# Shaping a minibinder against a VapC toxin

The target is a VapC family toxin from a type II toxin-antitoxin system of Bradyrhizobium.

Target sequence: MAKKPDSDCSCVIDTSGLHELANATGNLKAALIARLEDGTIGVPSWALQELRDLYEDDADELAPYIVKKIQLSTHVEVRAARITEELNLGFSRGAYDNHVELHTASVALNKGYTVLTSANNLAAYDGMDCAVMDLADWVENAA

Starting binder, 81 residues: NELEKEFGGENAYIIRSDSGISFVIIVRDGKFTITSSKSISLISDEDLEKIKKIAEFLKDNADEIPPIEISFSEFIKKYLN

Predicted starting complex, target first:
């Protein structure tokens, strides 16, 4: 059995990251699929659900490759609430649209993971104090 | 008890809807913050109304109610009738 990947593989991907992964091509996509298959990239259930709600075909395409699945837990919920409170976020009617990012950042902070997302979604993590990278940068730096 | 561990005794409450949506309410400095495990667009108007009423009640009564994890139905029966 290969060495535990907790020092190398500890990434968690959000909805925007999954969507970009599904629509990537060439060597970038192949590398990312390999990291899904070996468990380096963990996929939260809430991110996959949002992907399925918005882009069902992308979710169906990626689901067979997902090995490391992250389920919602009390620890994740509590840290996400703390992040929300510290940033003066939280929902009013129509305003709470970043629950995936909040809970993904929670996992990242609880476990020491890096968040993987799309380049145009990096700003959604401003102020959450988690490590975050877009997919292309992450693959380039892992090389 | 996980709430007590994570918040050090601050007034935080996990409230679960019958449909399985989790809400966390933090009460601090006369204000409340609500998070949920789902996008607000996936939460019914009825559940939004209930969770806001629960949050207002907790804001006014936080000193008397310890951090808990509880369902909508049980909270309403126990504290709101």
């Amino acid at each position: 059995m290969a060495k535990k990947p907790d020092s190398d593989c500890s990434c968690v991907i959000d909805t925007s990251g999954l969507h970009e992964l599904a629509n990537a091509t060439g060597n970038l996509k192949a590398a990312l699929i390999a990291r899904l298959e070996d468990g380096t990239i963990g996929v939260p259930s809430w991110a996959l659900q949002e992907l399925r709600d918005l882009y069902e075909d992308d979710a169906d395409e990626l689901a067979p490759y997902i090995v490391k699945k992250i389920q919602l837990s009390t620890h994740v919920e509590v840290r996400a609430a703390r992040i929300t409170e510290e940033l003066n976020l939280g929902f009013s009617r129509g305003a709470y649209d970043n629950h995936v990012e909040l809970h993904t950042a929670s996992v990242a902070l609880n476990k020491g993971y890096t968040v993987l997302t799309s380049a145009n979604n990096l700003a959604a993590y401003d102020g959450m104090d988690c490590a975050v990278m877009d997919l292309a940068d992450w693959v380039e730096n892992a090389a | 008890n996980e709430l007590e561990k994570e918040f050090g005794g601050e007034n935080a409450y996990i409230i679960r809807s019958d449909s399985g949506i989790s809400f966390v309410i933090i009460v601090r400095d006369g204000k409340f913050t609500i998070t949920s495990s789902k996008s607000i667009s996936l939460i019914s108007d009825e559940d939004l109304e209930k969770i806001k009423k629960i949050a207002e009640f907790l804001k006014d009564n936080a000193d008397e109610i310890p951090p808990i994890e509880i369902s909508f139905s049980e909270f309403i029966k126990k504290y709101l009738n």

The site centres on a target helix bearing E77, V78, A81, R82, T84 and E85, beside a loop bearing the aromatic F91 and Y96. Target E50, D53, H99 and H103 lie nearby.

All structures and binding effects here are computed, and none is measured. Each trial mutates the reference, meaning the best design so far, and is compared with it.

## S22G/S36T/K52V

Binder S22 hydrogen-bonds to target E77, binder S36 meets target F91 and Y96, and binder K52 has no steady partner. Can we order these mutations without worrying about binding?

No, predicted binding drops, and the binder cannot be placed reliably. Glycine may cost both a hydrogen bond and strand stability, but its effect is not isolated.

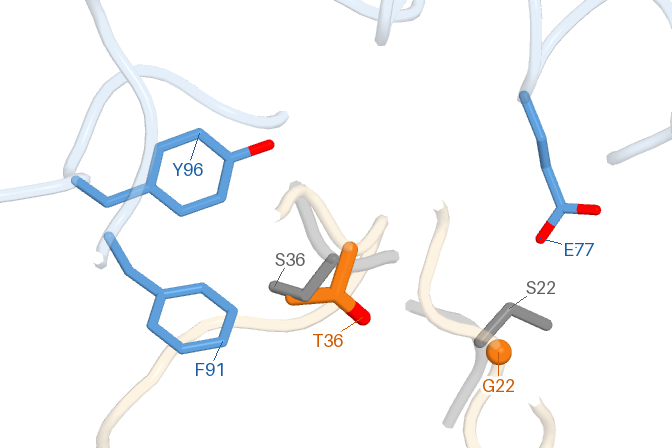
S36T and S22G near target E77, F91 and Y96, with old side chains gray, new ones orange and target residues blue. Dashes in these pictures mark polar contacts in a single prediction; some don't hold up in repeat predictions, and the text doesn't count them.

## F7M/E69L

Binder F7 rests against target V78 and R82, while binder E69 grazes target T74. What is the effect on binding?

Negative, by prediction. M7 keeps V78 but loses R82, and L69 has no lasting contact. Other contacts come and go, leaving the cause unclear.

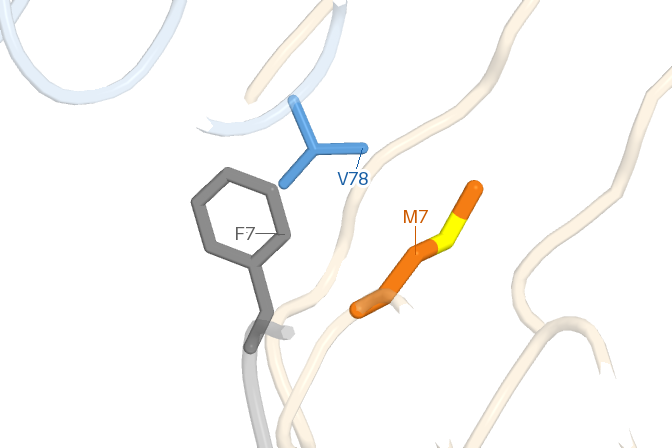
F7M beside target V78, with the old binder laid onto the new pose.

## F23R/I26V

On the binder's second strand, F23 lies against target F91, and I26 against target A81 and E85. Keep or toss?

Toss: modelled binding worsens greatly, with no dependable placement. Putting a charge into an aromatic contact is the likely problem, though the shorter valine may contribute.

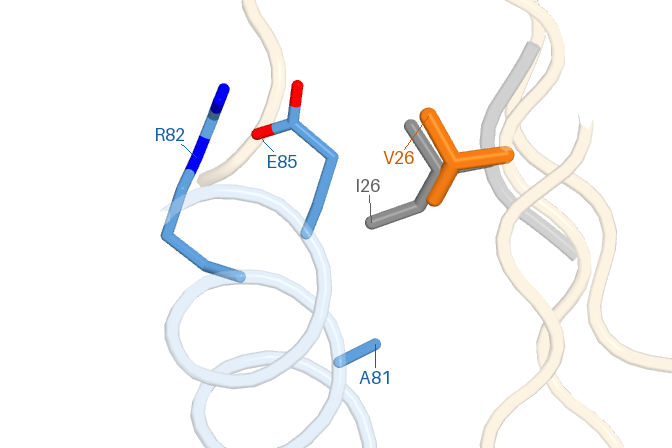
I26V near target A81, R82 and E85.

## F7Q/T35S/S39K

Binder F7 covers target V78 and R82, binder T35 meets target A81, T84 and Y96, and binder S39 makes a backbone hydrogen bond to target H99. Is this set safe to order?

Yes, binding is expected to improve, and this becomes the reference. Q7 only skims R82, S35 keeps the same partners, and K39 leans on H99. Binder E6 loses target H75 and V78. Serine may fit more easily, and lysine may suit nearby target E50, but neither can be credited alone.

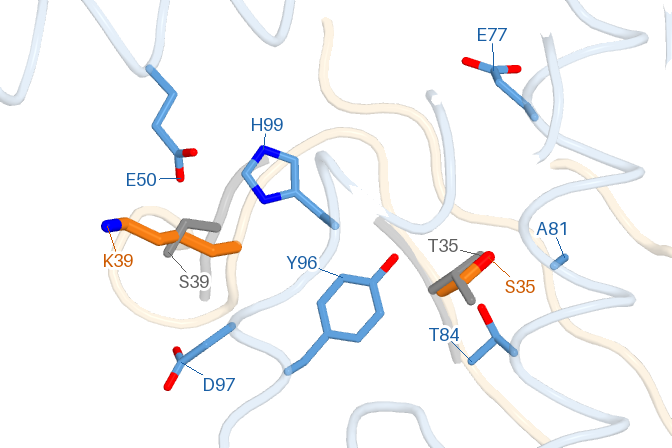
T35S and S39K among target E50, A81, T84, Y96 and H99.

## Q7S/K38T

In the binder's loops, Q7 brushes target R82, and K38 brushes target Y96 and H99. Which word describes the effect?

Neutral, as computed, so the reference stays. S7 gains a backbone hydrogen bond to R82, and T38 keeps the same faint contacts. Both positions appear peripheral.

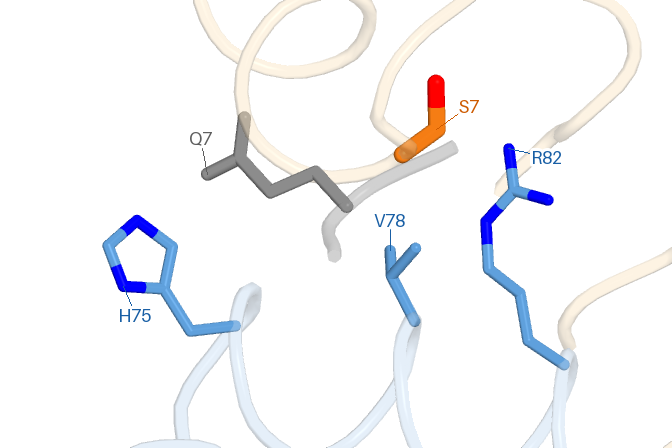
Q7S near target H75, V78 and R82.

## E6G/F23P/S37K/L48F

Binder F23 and L48 press on target F91. Binder S37 lightly meets target L72, E77, H99 and H103, while binder E6 has no steady partner. Do we keep these or toss them?

Toss them: predicted binding falls sharply, and no trustworthy complex emerges. Proline removes an aromatic ring and tends to break strands, making it a plausible culprit among the four.

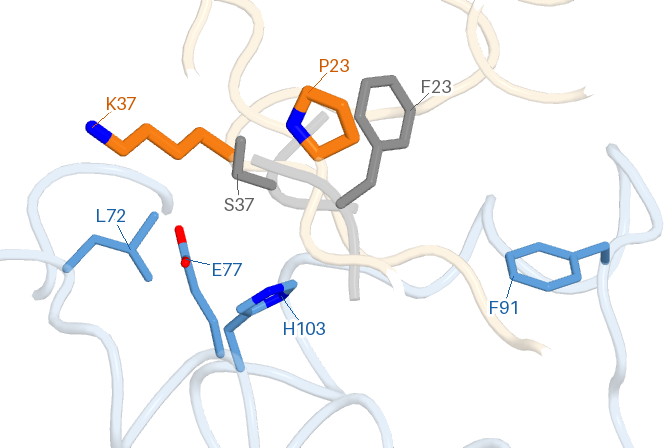
S37K and F23P with target L72, E77, F91 and H103.

## A12I/I14L

On the binder's first strand, A12 contacts target V78, and I14 grazes target T74, E77 and V78. Can we order the pair without losing binding?

Yes, the prediction improves, and the pair joins the reference. I12 still contacts V78, while L14 skims T74 and E77. Isoleucine may cover the hydrophobic valine more fully, though the contacts change too little to explain the gain.

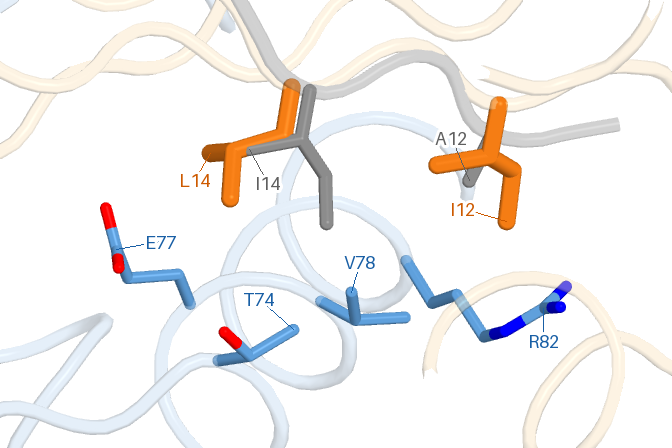
A12I and I14L facing target T74, E77, V78 and R82.

## I12D/R28N/S36T

Binder I12 sits on target V78, binder R28 forms a salt bridge with target E85, and binder S36 has a backbone hydrogen bond to target Y96. What is the effect?

Negative, in the model. D12 pairs with target R82, N28 hydrogen-bonds to E85, and T36 adds packing against Y96. These gains apparently fail to repay the lost V78 contact and E85 salt bridge. Binder R16 also loses its bridge to target E77.

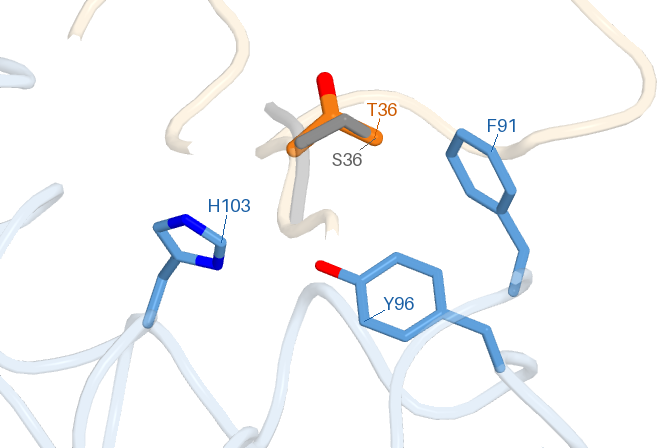
S36T beside target F91, Y96 and H103.

## E6D/R28Q

Binder E6 just reaches target V78. Binder R28 pairs with target E85, close to the similarly positive target R82. For binding, keep or toss?

Toss: computed binding is far worse. D6 gains a salt bridge to R82, but Q28 scarcely reaches E85. Both trials replacing R28 lose ground, suggesting that its charge matters, although neither changes it alone.

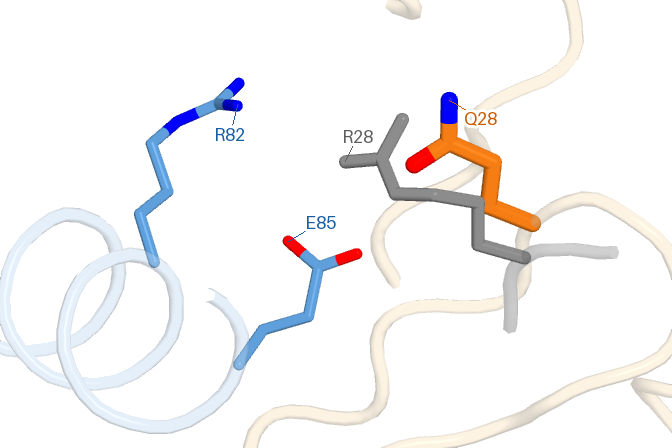
R28Q near target R82 and E85.

## S22G/T33I/S35Y/S37D

Binder S22 hydrogen-bonds to target E77. Along the binder's third strand, T33 meets target T84 and E85, and S35 meets target A81, T84 and Y96. Binder S37 brushes target L72, H99 and H103. Would ordering this set be safe?

No, binding is predicted to drop steeply, and the binder's position becomes uncertain. Tyrosine may be too bulky for the space at 35, though the other mutations could share the blame.

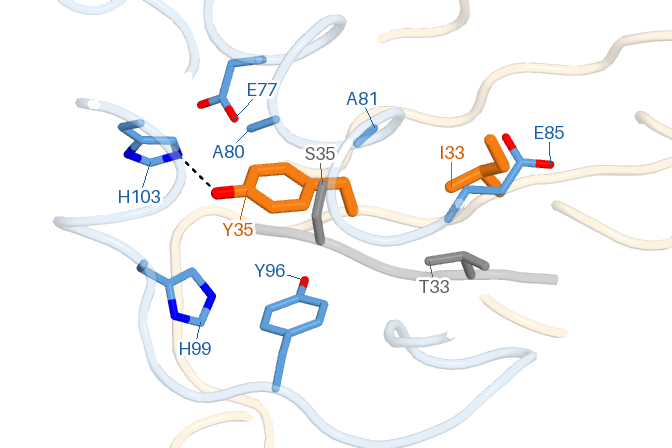
S35Y and T33I among target E77, A81, E85, Y96 and H103.

## E6R/I12V/K39A/E69G

Binder K39 now bridges to target E50 and lies along target D97 and H99. Binder I12 covers target V78, while binder E6 and E69 graze target V78 and T74 respectively. What is the verdict?

Negative, as predicted. A39 retains H99 but loses the salt bridge, V12 only skims target V78 and R82, and R6 and G69 make no stable contact. Binder S35 also loses target T84 and Y96. Shortening positions 12 and 39 plausibly loosens the fit.

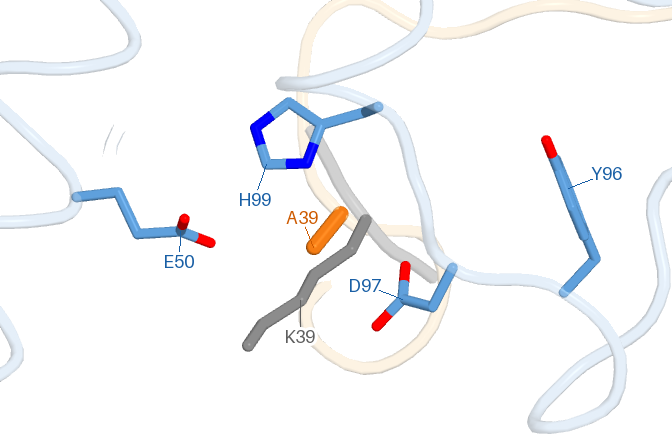
K39A with target E50, Y96, D97 and H99.

## V24Q/I40F/L42H

Binder V24 sits against target E77 and A81, and binder I40 against target F91 and Y96. Binder L42 just reaches target D53. Are these worth keeping?

No, modelled binding is much poorer, with no credible docking arrangement. A longer polar group at 24 or a bulky ring at 40 may disrupt close packing.

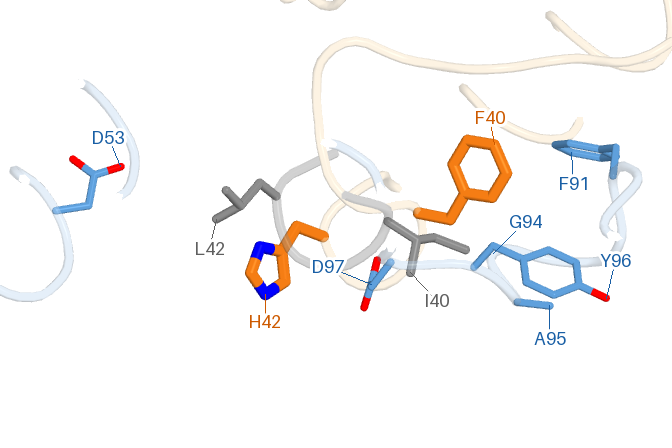
I40F and L42H near target D53, F91 and Y96.

## G9K/I21V/L42K/I68Q

Binder G9 brushes target R82, binder L42 brushes target D53, and binder I21 and I68 lack steady partners. Can we order this without worry?

Yes, predicted binding improves, giving a new reference. K42 forms a salt bridge with D53, while the other three make no lasting contact. That charge pair is the likeliest explanation, though it is not tested alone. Binder R28 also no longer crowds R82, while binder I40 loses its backbone hydrogen bond with target Y96.

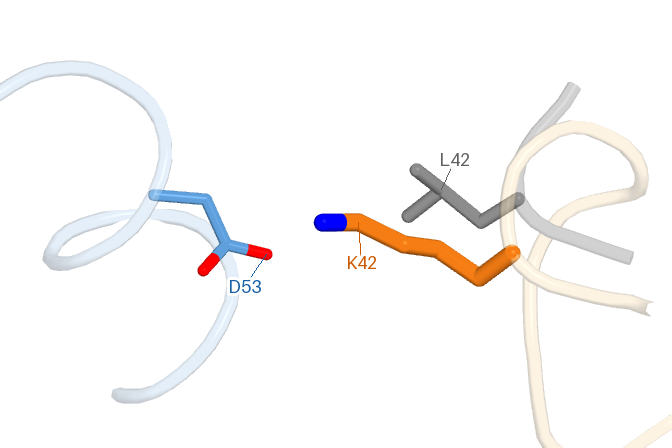
L42K beside target D53.

## T33R/I34Q

Binder T33 rests on target T84 and E85, and binder I34 on target F91. How would one word sum up the effect?

Negative, and strongly so in the prediction, which yields no reliable complex. Glutamine probably weakens the hydrophobic cover around F91, and arginine may be too large despite the nearby acid.

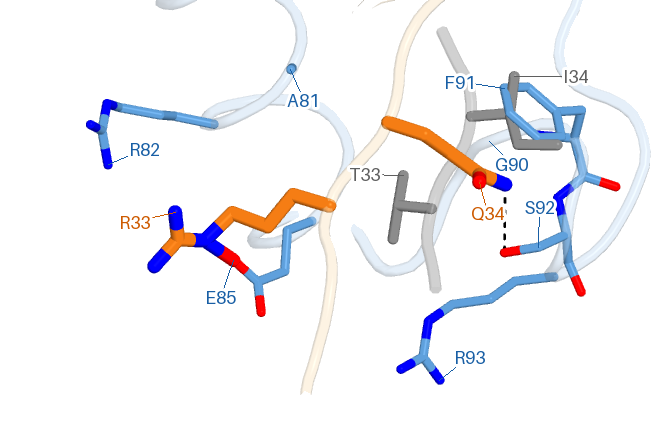
T33R and I34Q near target E85, G90, F91 and S92.

## K50I/E64K

K50 and E64, on the binder's second helix, have no steady contact with the target. Keep or toss?

Either: computed binding is about the same, and the reference stays. Neither replacement engages the target, which probably explains the tolerance.

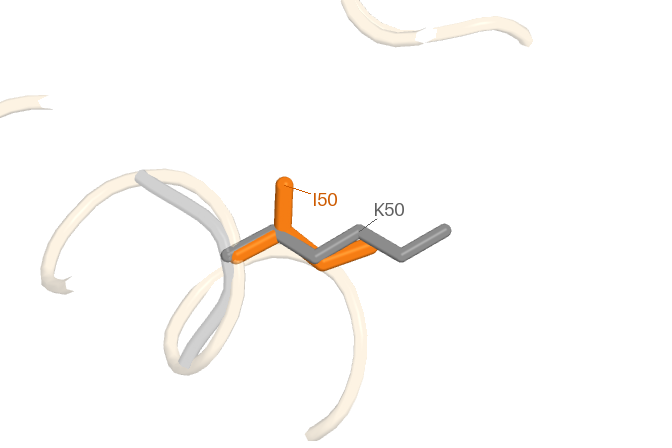
K50I, with no target residue close enough to draw.

## I15L/D18S/S19K

Binder I15, on the first strand, and D18 and S19, in the following loop, lack steady target partners. Can these be ordered safely?

Yes, binding is expected to hold steady, although the reference is unchanged. The new residues stay out of the interface, and added packing between binder L14 and target E77 brings no evident benefit.

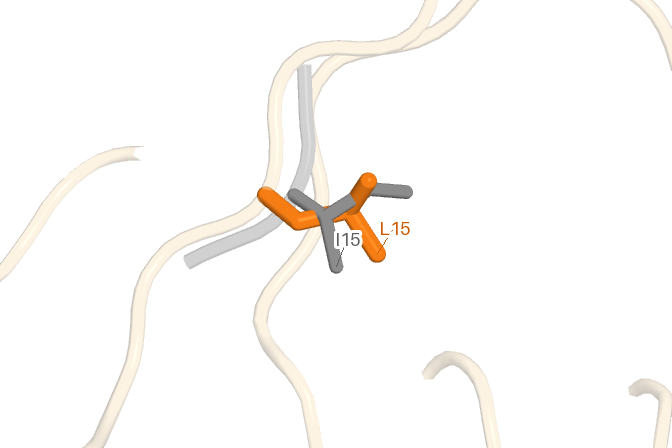
I15L, with no target residue near enough to show.

## E10Q/V24H/I26G/L48Y

Binder E10 forms a salt bridge with target R82. Binder V24 meets target E77 and A81, binder I26 meets target A81, R82 and E85, and binder L48 meets target F91. Do we keep or toss this set?

Toss: predicted binding is far weaker, and the binder shifts. H24 hydrogen-bonds to E77 and Y48 to the backbone of target R93, but Q10 and G26 lose their partners, and binder S35 and S36 lose their hold on target Y96. The new bonds apparently cannot replace the original fit.

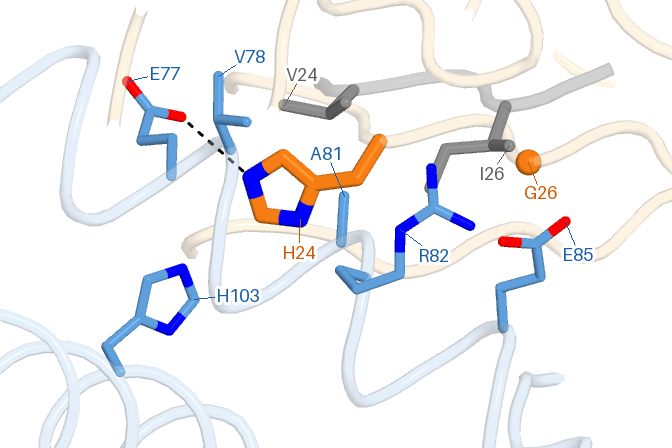
V24H and I26G facing target E77, A81, R82, E85 and H103.

## The resulting design

The best design carries F7Q/G9K/A12I/I14L/I21V/T35S/S39K/L42K/I68Q. Its predicted binding is far better than that of the starting binder, and its interface is modelled with confidence.

Final sequence: NELEKEQGKENIYLIRSDSGVSFVIIVRDGKFTISSSKKISKISDEDLEKIKKIAEFLKDNADEIPPQEISFSEFIKKYLN

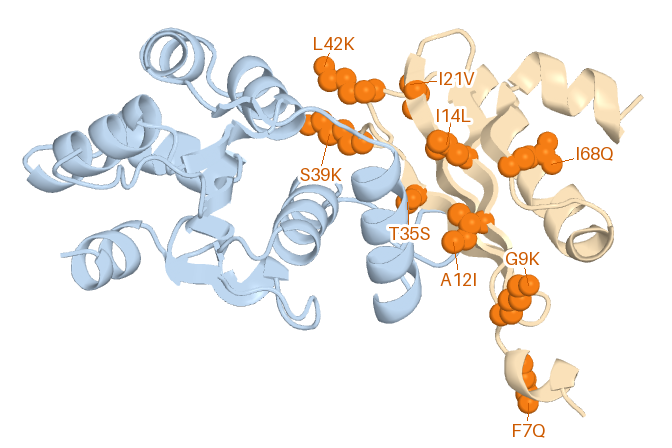
The final complex, with the target pale blue, the binder pale orange and side chains that differ from the start as orange spheres.

## What does this target want?

Because every trial combines mutations, individual preferences remain inferences. The predictions favor a hydrophobic cradle for target F91, built from binder F23, I34, I40, L48 and I51. Against the target helix they favor aliphatic side chains at binder positions 12, 24 and 26, and small hydroxyl-bearing ones at 22, 33 and 35.

Around this core they favor complementary charges: binder R28 with target E85, binder K39 with target E50, binder K42 with target D53, and binder E10 with target R82.

They disfavor polar or charged replacements in the hydrophobic contacts, glycine or proline in the second strand, bulky residues at binder positions 33 and 35, and removal of the positive charge at 28 or 39.